The target is a bacterial phosphotyrosine protein phosphatase I domain-containing protein.

Target sequence: MKVLFVCTANKLRSPTAEDVFKDYPGVKAVSAGTDAEAPRPLTKELVASADLIFAMEPHHRDRIRKKYKQRPADARIITLHIPDEYERGDPALVALLKEKVEPRLVGSSTIP

Starting antibody Fv, with its heavy and light chains each numbered sequentially: VH: QITLKESGPTLVKPTQTLTLTCTFSGFSLNNDGIGVSWIRQPPGKALEWLASIMSDDAKSYNPSLKSRLTVTKDTSKNQVVLTMTNMDPVDTATYYCARETIIGLDYWGQGTLVTVSS VL: DIQMTQSPSSLSTSVGDRVTITCRASQDISKHLAWYQQKPGKAPKLLIYDASKLQSGVASRFSGSGSGTDFTFTISSLQPEDVATYFCQQNNTYPWTFGQGTKLEIK

Every structure and binding outcome here comes from a computed prediction, not a measurement.

## Light Asn91Asp

With the starting design as the reference, is the light Asn91Asp mutant predicted to bind more tightly or more loosely?

Far more loosely, so the change is dropped. Light Asn91 hydrogen-bonds to target Arg76 through its backbone, and the mutant cannot be placed reliably on the target. An acid near arginine looks attractive, but a backbone bond needs no charged side chain. The old contact does not explain the loss.

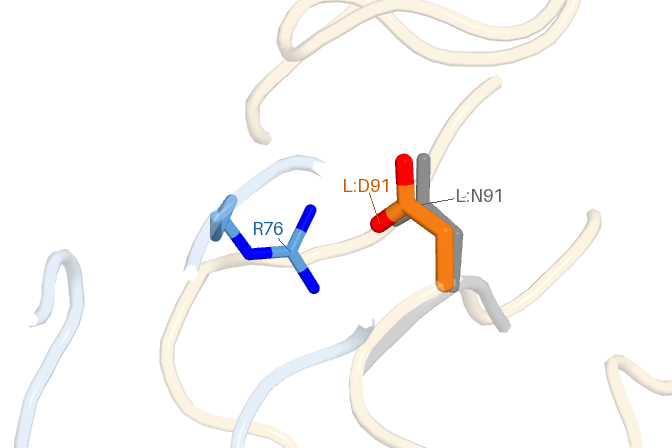
Light Asn91Asp beside target Arg76, with the old side chain gray, the new one orange and the target blue. Each close-up shows one of several predicted models, with close polar atoms joined by dashes; the text counts only contacts that most of the models share.

## Heavy Ser60Asp and light Asp50Gln

Would heavy Ser60Asp with light Asp50Gln be expected to mature affinity?

No, predicted affinity erodes sharply, and the reference stands. Heavy Ser60 hydrogen-bonds to target Asp74, while light Asp50 has no lasting contact. The mutant has no dependable binding mode. Putting one carboxylate against another plausibly causes repulsion, though neither change is tested alone.

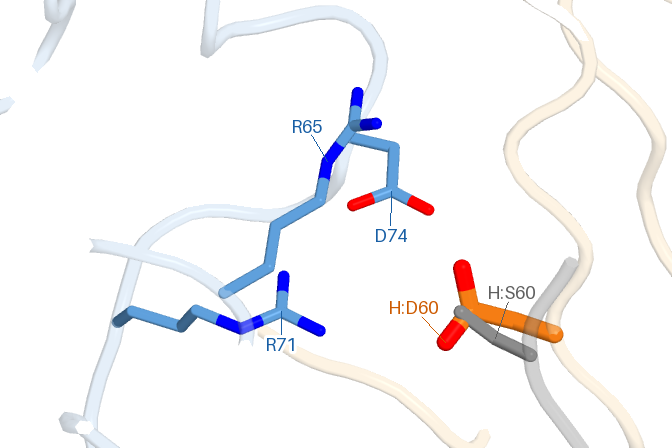
Heavy Ser60Asp with target Arg65, Arg71 and Asp74.

## Light His32Asp and Trp96Met

What do light His32Asp and Trp96Met do to predicted affinity?

They greatly reduce it, and neither is kept. Light His32 hydrogen-bonds to target Asp51 and lies against both Asp51 and Arg76, while light Trp96 rests on target Ala73. The mutant's placement is uncertain. Repulsion from Asp51 is a reasonable suspect, but the two effects cannot be separated.

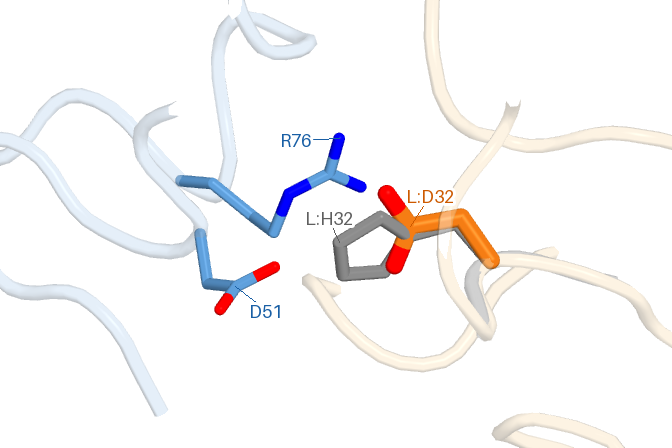
Light His32Asp, overlaid on the reference pose, with target Asp51 and Arg76.

## Heavy Asn31Ile and Ile102Glu

Relative to the reference, is the mutant with heavy Asn31Ile and Ile102Glu a tighter or a looser predicted binder?

Much looser, so it is set aside. Heavy Asn31 has no stable partner, whereas heavy Ile102 sits against target Leu52 and Arg76. No convincing complex emerges. Glutamate may pay heavily for shedding water at a site that accommodates isoleucine, although the pairing leaves this unproven.

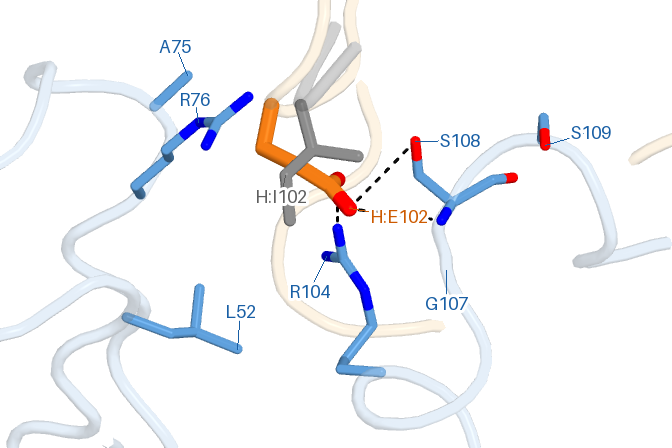
Heavy Ile102Glu among target residues including Leu52, Arg76 and Arg104.

## Light His32Tyr

Would light His32Tyr count as an affinity-maturing change in the predictions?

No, it erodes predicted affinity, and histidine stays. Tyrosine preserves the hydrogen bond to target Asp51 and the packing against Asp51 and Arg76, but the antibody shifts. Heavy Ile102 leaves target Leu52, light Ser30 loses its bond to target Asp51, and light Thr93 releases the backbone of target Arg71. The larger ring seems to fit at its neighbors' expense.

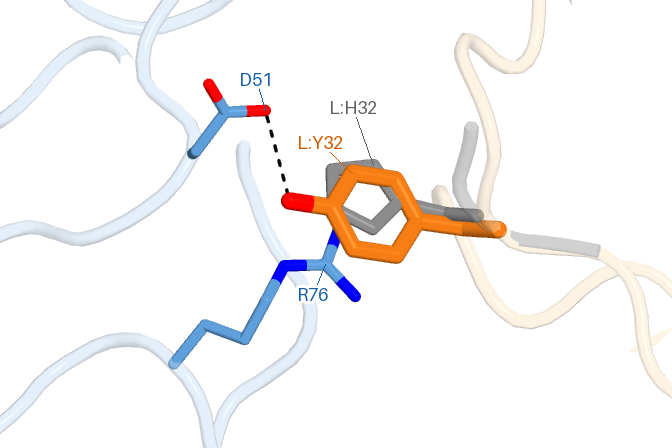
Light His32Tyr with target Asp51 and Arg76.

## Heavy Met54Lys and light His32Asp

How do heavy Met54Lys and light His32Asp affect computed affinity?

They lower it steeply, and both are discarded. Heavy Met54 lies across target Asp74 and Ala75, and light His32 bonds to target Asp51. Lysine might in principle pair with Asp74, but no trustworthy pose supports that. Both mutants containing light Asp32 fare badly, which casts suspicion on it without isolating it.

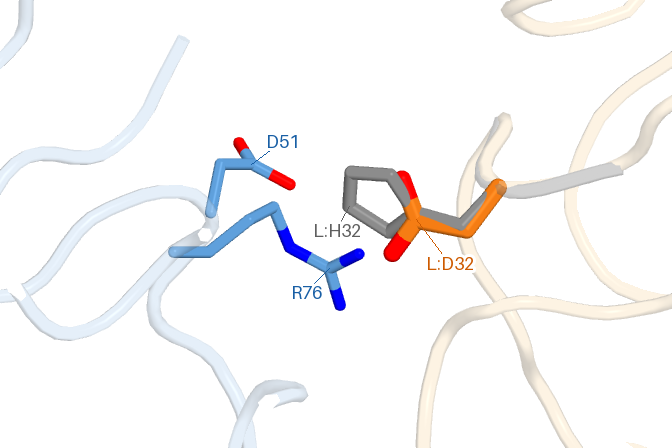
Light His32Asp, superimposed on the reference pose, near target Asp51 and Arg76.

## Heavy Asp32Tyr and light Tyr49Leu

Is binding predicted to tighten or loosen with heavy Asp32Tyr and light Tyr49Leu?

It loosens greatly, leaving the starting design as the reference. Heavy Asp32 only grazes target Thr79 and Arg104, and light Tyr49, in the framework, makes no consistent contact. The mutant finds no reliable position, and such sparse contacts do not explain why.

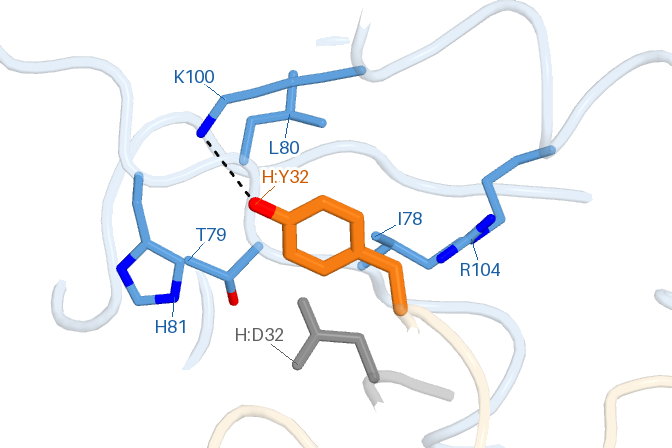
Heavy Asp32Tyr with target residues including Thr79, His81 and Arg104.

## Heavy Asn31Ile and Asp32Glu

Are heavy Asn31Ile and Asp32Glu predicted to mature affinity?

Yes, and this mutant becomes the reference. Heavy Ile31 now meets target Pro112, a suitable nonpolar partner. Where aspartate only skimmed the surface, the longer heavy Glu32 hydrogen-bonds to target His81 and to the side chain and backbone of Thr79. Heavy Thr101 and Ile103 gain packing on target Ile111, and Ile103 also on target Ser108, while heavy Ile102 leaves target Leu52. This comparison cannot divide the credit.

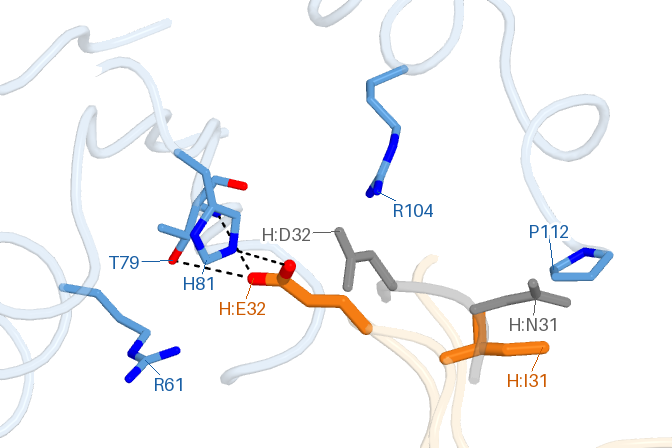
Heavy Asp32Glu and Asn31Ile with target Arg61, Thr79, His81, Arg104 and Pro112.

## Light Tyr94Asp

What does light Tyr94Asp do to predicted affinity?

It raises it, and the change joins the reference. Tyrosine lay against target Ala73 and Asp74. Aspartate keeps the Ala73 contact and hydrogen-bonds to the backbone of Asp74. Heavy Glu32 also gains packing on target Thr79 and a bond from its own backbone to target Arg104. These gains apparently outweigh the like charges of light Asp94 and target Asp74.

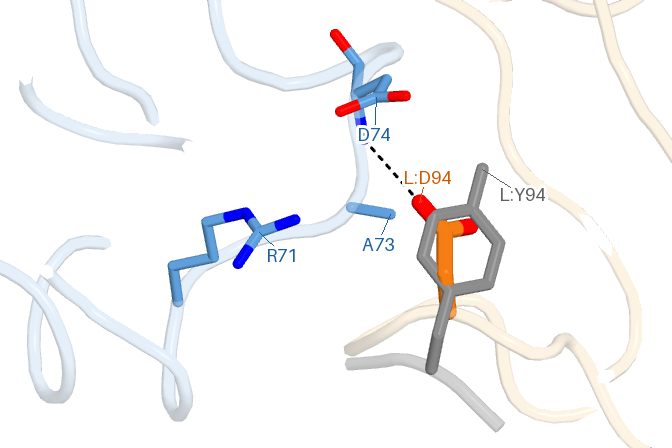
Light Tyr94Asp with target Arg71, Ala73 and Asp74.

## Heavy Glu32Asp

Compared with the reference, is heavy Glu32Asp a tighter or a looser predicted binder?

Neither; it roughly matches the reference, which keeps glutamate. Aspartate still touches target Thr79 and bonds to His81 and Arg104, and it adds a bond to the Thr79 backbone. Either acid serves in this setting, so extra length alone is unlikely to explain the earlier gain.

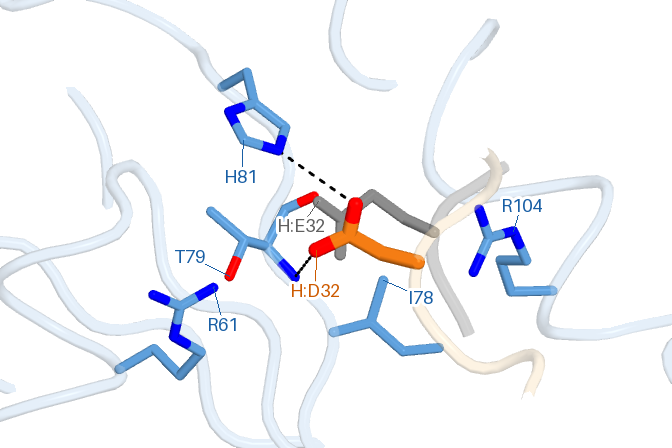
Heavy Glu32Asp with target Arg61, Ile78, Thr79, His81 and Arg104.

## Heavy Ser60Tyr

Would heavy Ser60Tyr be expected to mature affinity?

No, predicted affinity falls a long way, and serine remains. Its hydrogen bond to target Asp74 gives way to ring packing against Arg65 and Asp74. Despite some new contacts elsewhere, heavy Glu32 loses its packing on target Thr79 and its bond to His81, and heavy Met54 leaves target Ala75. The bulky ring probably unsettles the wider fit.

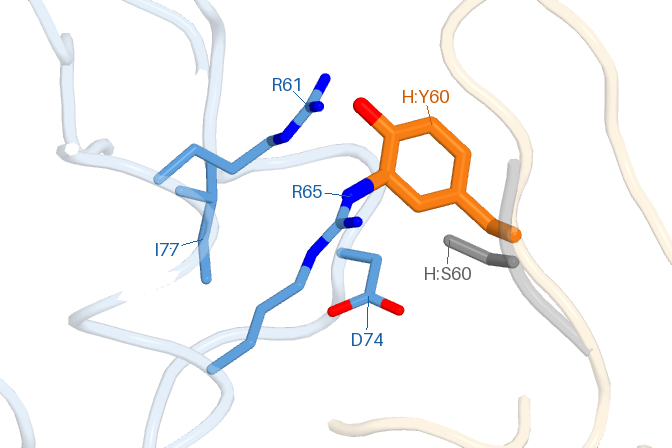
Heavy Ser60Tyr with target Arg61, Arg65, Asp74 and Ile77, the old binder overlaid on the new pose.

## Heavy Glu100Ile and light Trp96Leu

What happens to modelled affinity with heavy Glu100Ile and light Trp96Leu?

It rises greatly, and both changes enter the reference. Heavy Ile100 touches target Ala75 as glutamate did, while light Leu96 only brushes target Ala73, where tryptophan packed. Heavy Glu32 trades contacts with target Thr79 and His81 for a salt bridge to Lys100, and heavy Asp56 gains hydrogen bonds to target Arg61 and Thr79. A hydrocarbon plausibly suits alanine's methyl group better than a charge does, but either change could drive the gain.

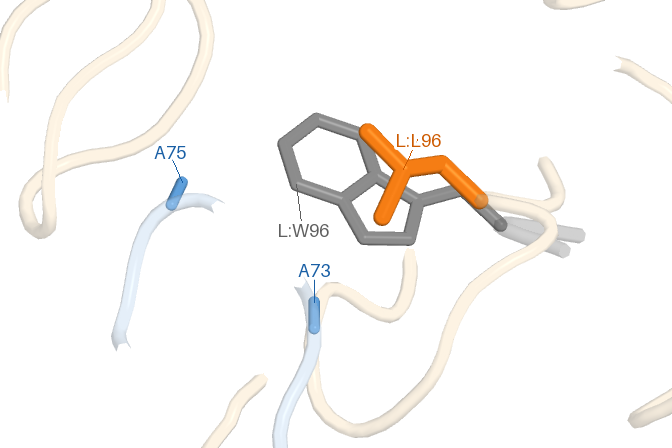
Light Trp96Leu with target Ala73 and Ala75.

## Light Asn91Met and Asp94Arg

Do light Asn91Met and Asp94Arg give a tighter or a looser predicted binder than the reference?

A far looser one, so neither is adopted. Light Met91 retains the backbone bond to target Arg76. Light Arg94, however, gives up aspartate's contacts with target Ala73 and Asp74 and brings positive charge near Arg71. The recently gained bonds of heavy Glu32 and Asp56 also vanish. The arginine is the likelier cause, though it is not tested alone.

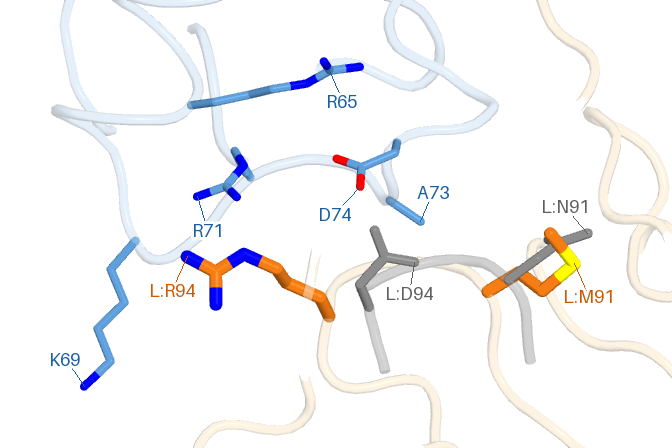
Light Asp94Arg and Asn91Met with target Arg65, Lys69, Arg71, Ala73 and Asp74.

## Heavy Asp57Glu and light Asn91Tyr

Would heavy Asp57Glu with light Asn91Tyr mature predicted affinity?

No, it stays about flat, and the reference is unchanged. Either acid at heavy 57 scarcely reaches target Arg61, and light Tyr91 keeps the backbone bond to target Arg76. Heavy Ile102 exchanges target Arg76 for Leu52, while light Ser30 and His32 lose bonds to target Asp51 and Arg76, respectively, at little apparent net cost.

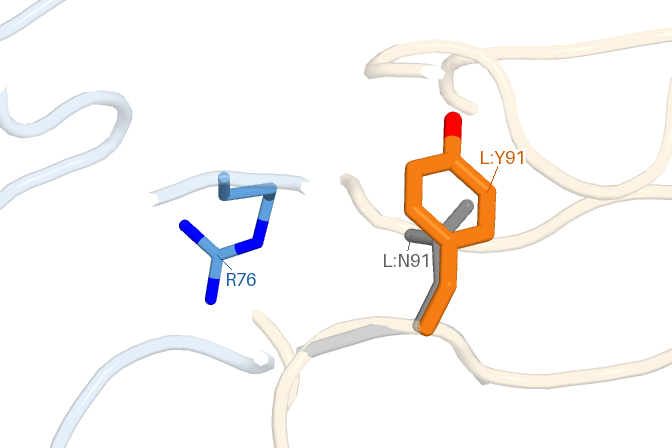
Light Asn91Tyr beside target Arg76.

## Heavy Ile102Glu and light Asp94Ile

What do heavy Ile102Glu and light Asp94Ile do to computed affinity?

They reduce it severely, and both are dropped. Heavy Ile102 nestles against target Arg76, Arg104 and Ile111, whereas glutamate makes only glancing contacts and no salt bridge to either arginine. Light Ile94 loses the contacts with target Ala73 and Asp74 and merely grazes Arg71. Heavy Ile31 also leaves target Pro112. Both changes remove interactions, so both may contribute.

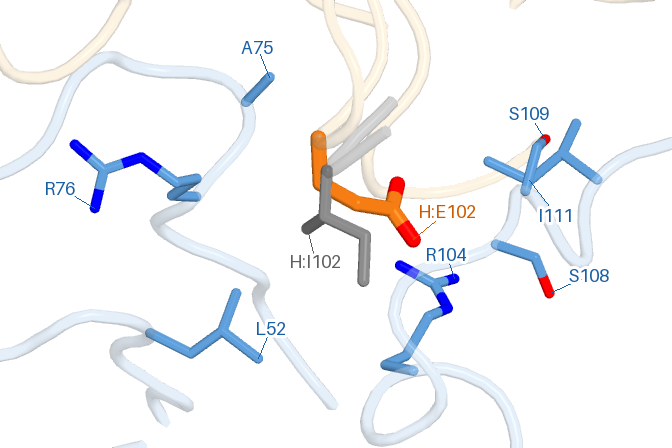
Heavy Ile102Glu among target residues including Arg76, Arg104 and Ile111.

## Light His32Glu

Is the light His32Glu mutant predicted to be tighter or looser than the reference?

Looser, so histidine is retained. It hydrogen-bonds to both target Asp51 and Arg76. Glutamate still packs against both and forms a salt bridge with Arg76, but places its charge near Asp51. Heavy Glu32 moves from target Lys100 back to Thr79 and His81, and heavy Asp56 loses hydrogen bonds to target Arg61 and Thr79. The new bridge apparently cannot offset the repulsion and rearrangement.

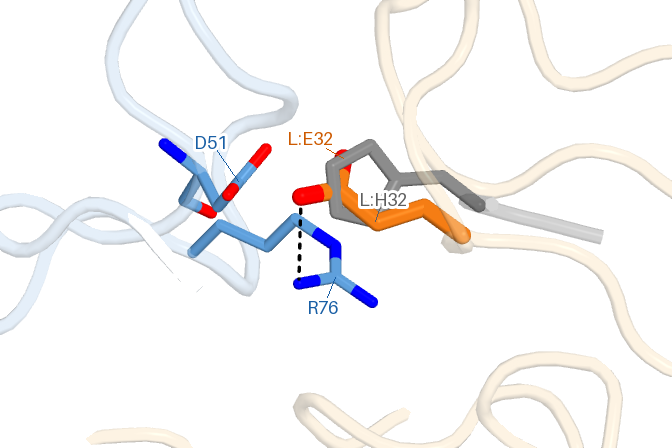
Light His32Glu with target Asp51 and Arg76.

## What the target favors

The best design carries heavy Asn31Ile, Asp32Glu and Glu100Ile with light Tyr94Asp and Trp96Leu. It is predicted to bind far better than the start, and its interface is modelled with confidence.

Final sequence: VH: QITLKESGPTLVKPTQTLTLTCTFSGFSLNIEGIGVSWIRQPPGKALEWLASIMSDDAKSYNPSLKSRLTVTKDTSKNQVVLTMTNMDPVDTATYYCARITIIGLDYWGQGTLVTVSS VL: DIQMTQSPSSLSTSVGDRVTITCRASQDISKHLAWYQQKPGKAPKLLIYDASKLQSGVASRFSGSGSGTDFTFTISSLQPEDVATYFCQQNNTDPLTFGQGTKLEIK

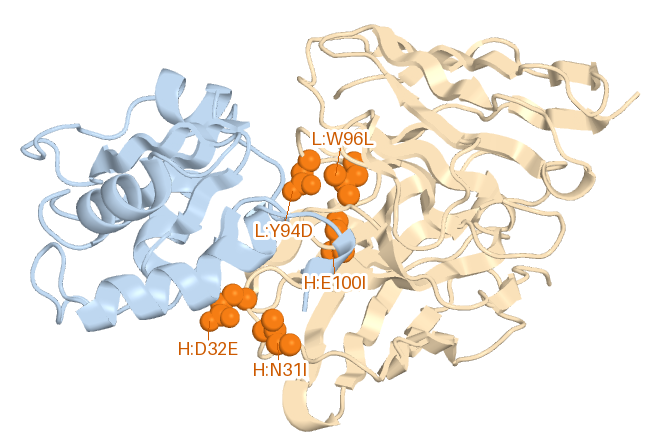
The final complex, with the target pale blue, the binder pale orange and the side chains that differ from the start as orange spheres.

On the heavy chain, the predictions favor nonpolar side chains at the packing sites: Ile100 and Met54 on target Ala75, Ile102 against target Arg76, Arg104 and Ile111, and Ile31 on target Pro112. Acids provide polar anchors, with heavy Glu32 pairing with target Lys100 and heavy Asp56 with target Arg61. Aspartate does about as well at heavy 32 where it is compared directly. Heavy 60 fares best as a small, neutral serine.

On the light chain, they favor His32, which bonds to both target Asp51 and Arg76, and Asp94, which engages the backbone of target Asp74. Light 91 and 92 hold target Arg76 through their backbones, and light 91 appears to tolerate tyrosine but not aspartate.

The predictions argue against an acid or tyrosine at light 32 and a bulky ring at heavy 60. Paired changes also suggest avoiding aspartate at heavy 60, glutamate at heavy 102, and arginine or isoleucine at light 94. Although this surface is rich in arginine, a nearby positive charge is not enough to make an added acid favorable.